User: A tryptophan in a loop stands out at this site on the target, a DUF1636 domain-containing protein from Rhodobacterales. The binder is a 93-residue minibinder.

Target: MQCYNVTLWGGLRVTGAQPTLSICTTCRDGLEARLETRGGVRLAAHVVEEHARRPEIPMKLRGIRCMSQCKRSCIVSLGAPGKFTYVFGDLDPADKTHVAALFELVEKYTKSVDGFLDRRERPDILQASILGRFPPLESQSHLVSDLQAKAS

Starting binder: GEKRIRHNLELVLFALANQGVKVDPSFSKKVSRSDMVRHHRKYVGALERGDDALFEREMRELVRFLRKKVPGHFSPDFDEELFIRQAKWLLKN

Structure prediction before any mutation:
Amino acid sequence: MQCYNVTLWGGLRVTGAQPTLSICTTCRDGLEARLETRGGVRLAAHVVEEHARRPEIPMKLRGIRCMSQCKRSCIVSLGAPGKFTYVFGDLDPADKTHVAALFELVEKYTKSVDGFLDRRERPDILQASILGRFPPLESQSHLVSDLQAKAS
Amino acid sequence: GEKRIRHNLELVLFALANQGVKVDPSFSKKVSRSDMVRHHRKYVGALERGDDALFEREMRELVRFLRKKVPGHFSPDFDEELFIRQAKWLLKN
């Protein structure tokens, strides 16, 4: 798979960049003693299972052993080259609507040229659970200003 | 209109690239925009009528056309069925 933007026929923009959903596998949801697994591991398993049923959804899945947000577990991030990156917390591995919301988010994210999504464009349960929305480091977004630019 | 056609072409080209077709400037030298618009009329027409079998057939015709025009751009791992599923998912509003 190629991960870059190209322009064809003088104006049509194409990216093959697949969104990456990263899931914190060390997150705890309070059920670890009873279920003998971490909540993040269970959330990741549910997402992997759902994607196996819907392989047409463009999504690379990876686990991250720590995202350093213990109080807002469970944690995921969504990003792609040249697009905004999102971090969400408060995800419940036992709630199938949370997994469904992540897949709805990926659909909207994939169709967004730069990955920016307003609050209303996000599924309801991913509106308040957002921990951050970050432009790519080399962004042309109007939301980014150069704090070191000289006054004219 | 023209903005809708452009958006649909961008989504289909995304799906081709995602599934293993090299969509780069050399692709556009061998495949014209009008070629892609011609196929667009057929597969979108099928989608608008809700005719899944016809949509799949028209998408296979697009792939067959592209394999003739740009055979070296296809990865050995290109999955036509997954491409068709992904394109259908992307093109539905």

How do they meet?

Model: Several binder side chains surround that tryptophan, target W9. Binder helix 1 lies along target L12 to G16, and helix 5 meets the target loop around E56. Every structure and effect here is a computer prediction, unconfirmed by experiment.

User: Binder L11 touches target K111. What does L11→F do to affinity?

Model: Nothing meaningful; predicted affinity holds steady. The ring meets the same lysine, apparently gaining little from its bulk. Only improvements are carried forward, so the start remains the best design so far.

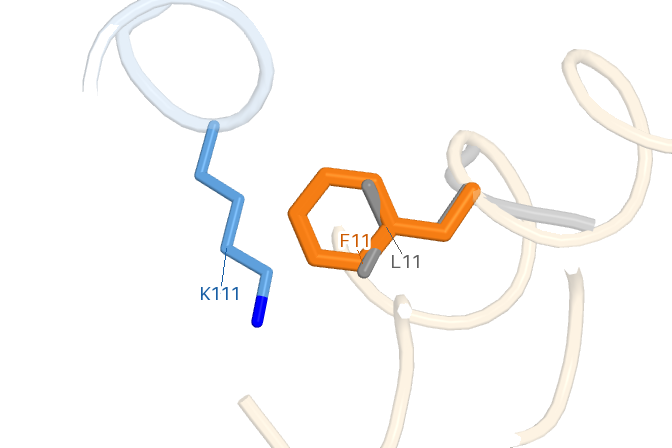
L11→F beside target K111, with the old side chain gray, the new one orange and target residues blue. Only one of the repeated predictions is pictured each time, with dashes for its possible hydrogen bonds; a bond that most other predictions lack is treated as absent in the text.

User: Binder R33, in helix 3, rests against target W9. Any binding penalty from R33→M?

Model: None predicted, and no bonus either. Methionine keeps that contact and adds target L12, suggesting the charge is dispensable.

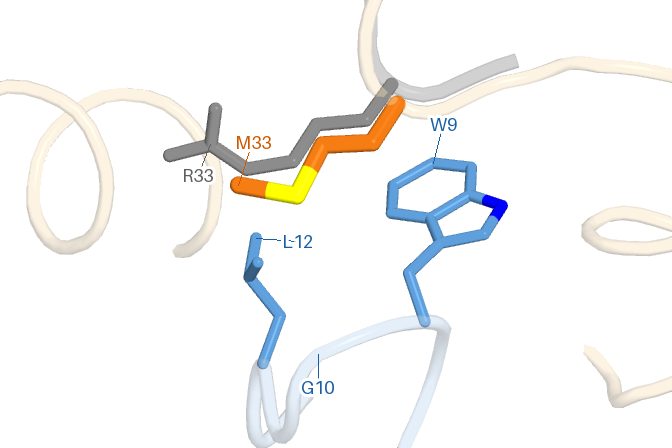
R33→M with target W9, G10 and L12.

User: Binder E10 touches target L12 and hydrogen-bonds to R13's backbone. Binder Q86 bonds to target E56's backbone, while binder K22 has no steady partner. Is E10→L + K22→R + Q86→N a help, a hindrance or neither?

Model: A large predicted hindrance, with no reliable placement of the binder. Leucine's side chain cannot hydrogen-bond and asparagine has less reach than glutamine, but no single mutation can be blamed.

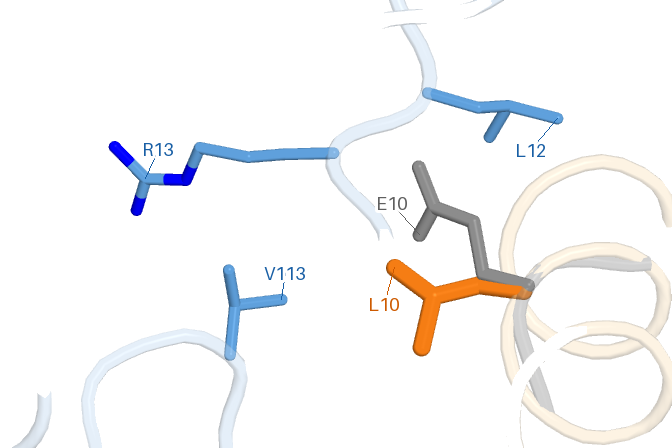
E10→L with target L12, R13 and V113.

User: What would you expect from E10→I alone, at that same spot by target L12 and R13?

Model: Probably no change in binding. Isoleucine keeps target L12 but loses R13, and binder L9 slips off target L12. The glutamate's hydrogen bond therefore seems inessential by itself.

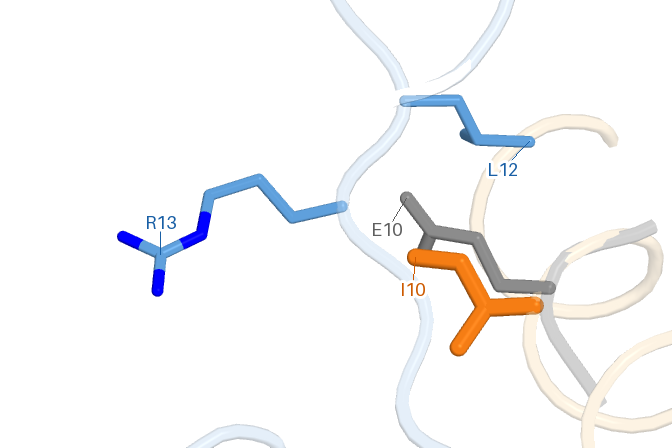
E10→I with target L12 and R13.

User: Binder L82, in helix 5, leans on target P55 and E56. What does L82→K do to affinity?

Model: Computed affinity holds steady. Lysine finds no lasting partner, and binder R85 loses its salt bridge to target E56. Binder Q86 now reaches target P58, which may compensate.

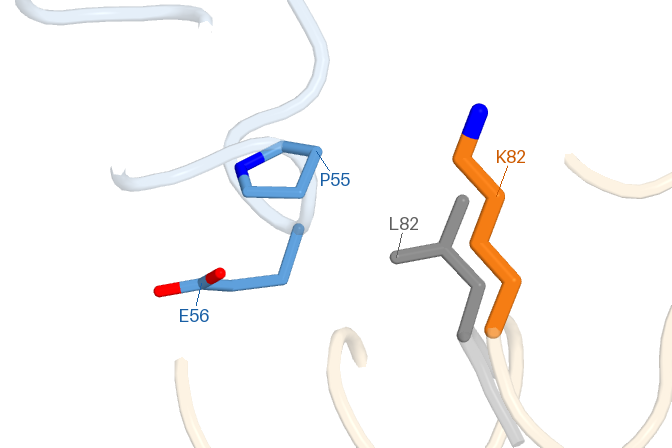
L82→K with target P55 and E56.

User: Binder K22 is unengaged, D24 grazes target V6 and L8, and binder S28 contacts target L8 and W9. Any penalty from K22→S + D24→N + S28→A?

Model: Neither penalty nor bonus is predicted. Alanine keeps the packing and the hydrogen bond to target W9, which uses the binder's backbone and so should not need serine.

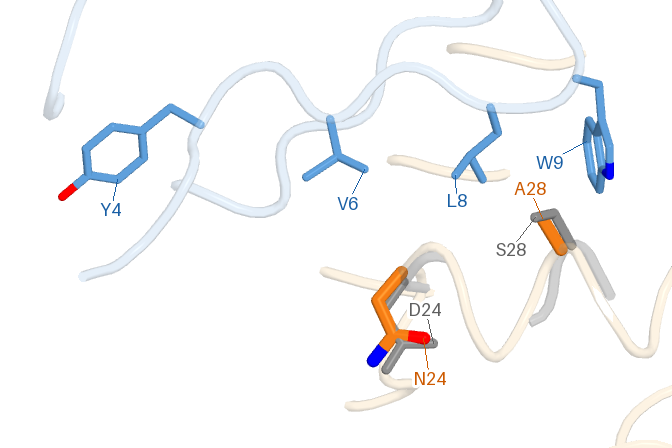
S28→A and D24→N with target V6, L8 and W9.

User: Binder E10 and Q86 still bond to the backbone at target R13 and E56. Your verdict on E10→Q + Q86→M?

Model: A predicted help, making this the best design so far. Glutamine keeps the bond to target R13, while methionine trades its predecessor's bond for packing against target P58. Binder H7 gains a bond to target K111's backbone, and binder L90 reaches target T110. A flexible nonpolar chain plausibly suits the proline ring, though this step cannot separate the mutations.

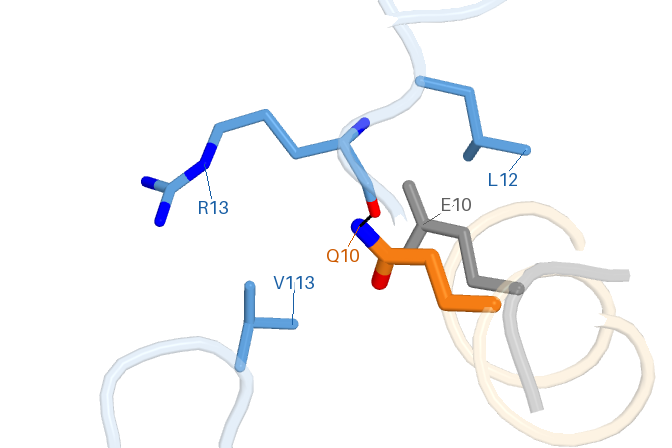
E10→Q with target L12, R13 and V113.

User: Binder W89, in helix 5, covers target E56, I57, P58 and E107. What would you expect W89→R to do to binding?

Model: Probably nothing. Arginine forms a salt bridge with target E107 and a backbone bond to K111, but leaves P58 and sits near the target's positive R54. Gains and costs may cancel.

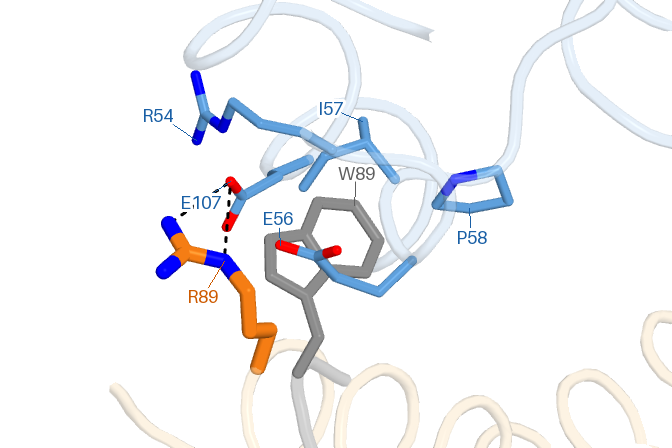
W89→R with target R54, E56, I57, P58 and E107.

User: Binder H7 touches target K111 and bonds to its backbone. What does H7→R do to affinity?

Model: Nothing meaningful in the prediction. Arginine only brushes that lysine, so the histidine's bond appears to matter little.

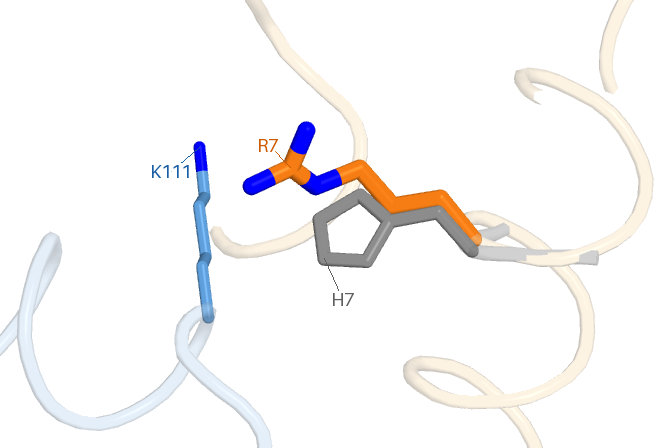
H7→R with target K111.

User: In helix 1, H7 still holds target K111, binder A15 has no steady partner, and binder A17 skims target G16. Any penalty from H7→R + A15→S + A17→M?

Model: None; it's a predicted bonus, and all three are kept. Binder M17 settles against target T15 and G16, while binder R7 and S15 make little or no contact. Binder V23 and P25 gain target L8 and V6, though binder F27 leaves target W9. Methionine's longer reach is a plausible cause, but it is not tested alone.

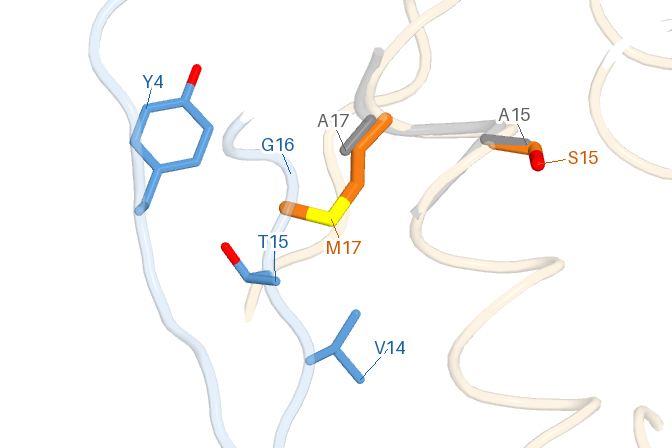
A17→M and A15→S with target Y4, V14, T15 and G16.

User: Binder Q10 bonds to target R13, binder V31's backbone bonds to target W9, and binder R85 pairs with target E56. Is Q10→N + V31→F + R85→F a help or a hindrance?

Model: A severe predicted hindrance, leaving no trustworthy complex to inspect. A shortened amide, a bulkier loop residue or the removal of a salt-bridging charge could each contribute.

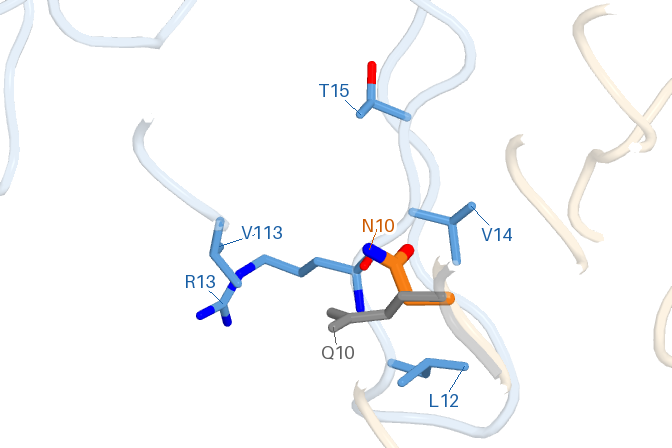
Q10→N, laid onto the earlier design's pose, with target L12, R13 and V14.

User: Binder W89 now touches target I57, P58 and E107. What would you expect from W89→R in this background?

Model: Probably stronger binding, and it becomes the best design so far. Arginine again pairs with target E107 near R54 and makes a backbone bond to K111. This time binder R7 also bonds to target T110's backbone, despite nearing the target's positive K83, and binder F14 shifts from target T15 to Q18. The same salt bridge brought no gain earlier, so the benefit seems to depend on the helix 1 mutations.

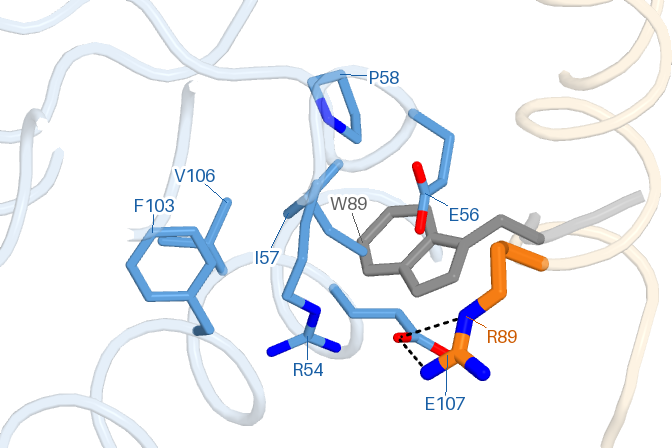
W89→R with target R54, I57, P58 and E107.

User: Binder D24 grazes target V6 and L8, and binder S28 lies against target L8 and W9. What does D24→N + S28→A do to affinity?

Model: Modelled affinity holds steady. Asparagine stays peripheral, and alanine packs as serine does, restoring a backbone bond to target W9 that apparently adds little.

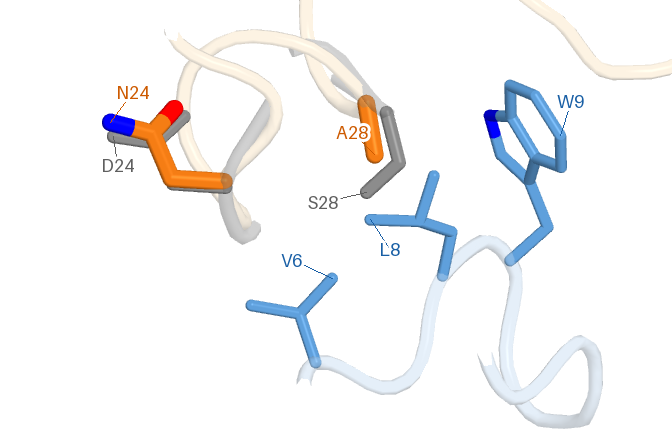
S28→A and D24→N with target V6, L8 and W9.

User: Binder K3 has no regular contact, and S28 remains on target L8 and W9. Any penalty from K3→R + S28→A?

Model: None expected, and no bonus. Alanine again makes that backbone bond, while arginine keeps the charge and stays unengaged, so the target probably sees much the same surface.

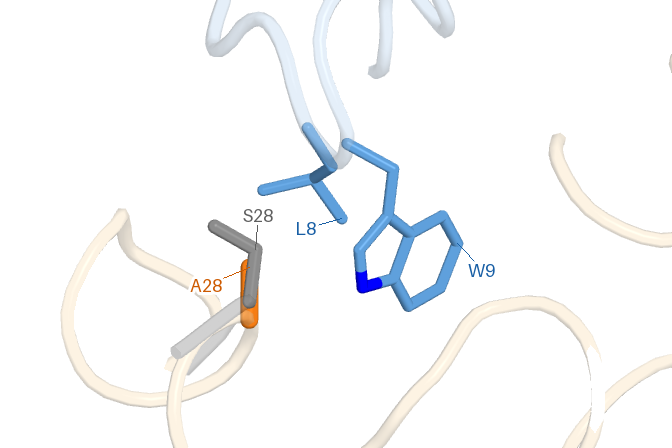
S28→A with target L8 and W9.

User: Binder F14 nestles among target G16, Q18, P58 and T110. Binder D24 is peripheral, and R89 pairs with target E107. Your verdict on F14→Y + D24→N + R89→Y?

Model: A predicted hindrance. Binder Y14 bonds to target A17's backbone and binder Y89 to target E107, but the salt bridge disappears and binder R7 loses target T110 and V113. Those losses may outweigh the new bonds. D24→N is tolerated in other steps, so suspicion falls on one or both tyrosines.

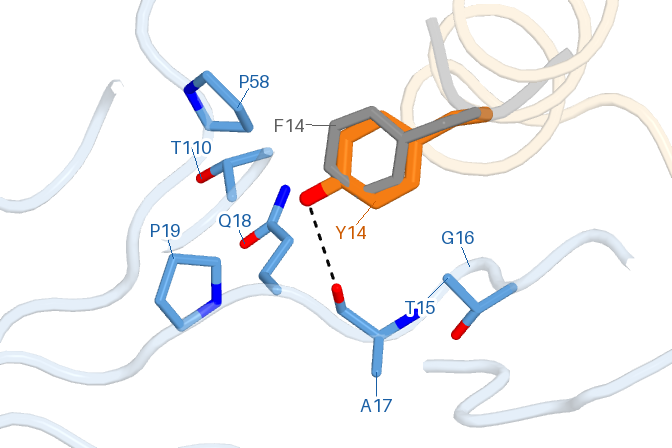
F14→Y with target T15, G16, A17, P58 and T110.

User: Binder F14 occupies that same niche, and P25, in helix 2, touches target V6. What would you expect from F14→M + P25→E?

Model: Probably much weaker binding. Methionine merely brushes target V14 and T15, glutamate hardly reaches target V6, and binder R7 again loses its hold. A flexible chain may fail to fill the ring's space, though losing proline could also matter.

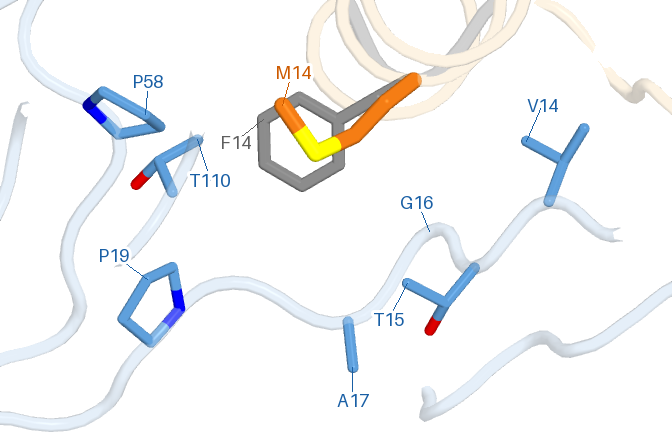
F14→M with target V14, T15, G16, P58 and T110.

User: Binder K22 is unengaged, D24 skims target V6 and L8, and binder P25 rests on target V6. What does K22→E + D24→N + P25→E do to affinity?

Model: Nothing meaningful is predicted. Contact with target V6 loosens again, while binder R6 gains a bond to target G11's backbone. Tolerance of P25→E here points to F14→M as the likelier cause of the previous drop.

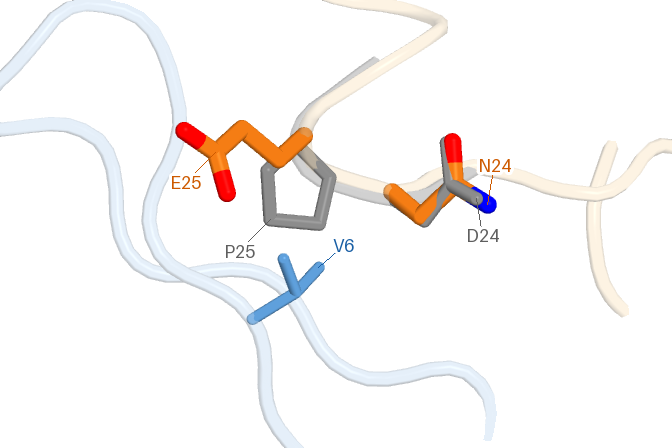
D24→N and P25→E with target V6.

User: Which design comes out best overall?

Model: The one carrying H7→R + E10→Q + A15→S + A17→M + Q86→M + W89→R. It is predicted to bind far better than the start, with a confidently modelled interface.

Final binder: GEKRIRRNLQLVLFSLMNQGVKVDPSFSKKVSRSDMVRHHRKYVGALERGDDALFEREMRELVRFLRKKVPGHFSPDFDEELFIRMAKRLLKN

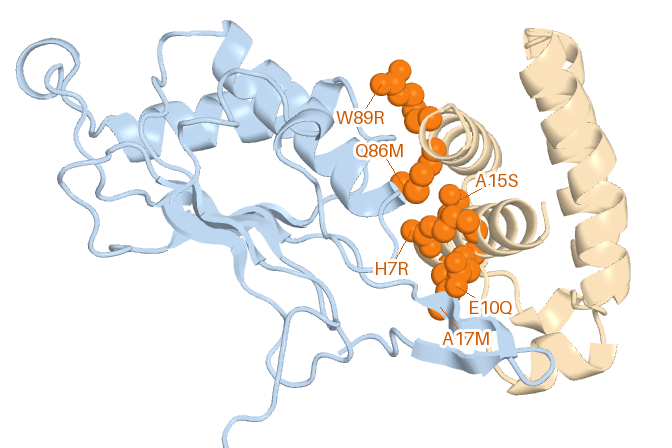
The final complex, with the target pale blue, the binder pale orange and side chains that differ from the start as orange spheres.

User: What does this target want from a binder?

Model: The predictions favor nonpolar packing: phenylalanine at binder position 14 against target G16, P58 and T110, and methionines at binder 17 and 86 against target T15 and P58 respectively, though both arrive with other mutations. Binder L13, S28, R33 and M36 enclose target W9.

They also favor long polar side chains: glutamine at binder 10 and arginine at 7 reaching the target's backbone, and arginines at 85 and 89 facing target E56 and E107. Binder R89 helps only with the revised helix 1.

The substitutions tried at binder 3, 22, 24 and 28 appear to offer little. The predictions argue against replacing binder F14, and against combinations that disturb position 10's hydrogen bond together with a polar partner of target E56.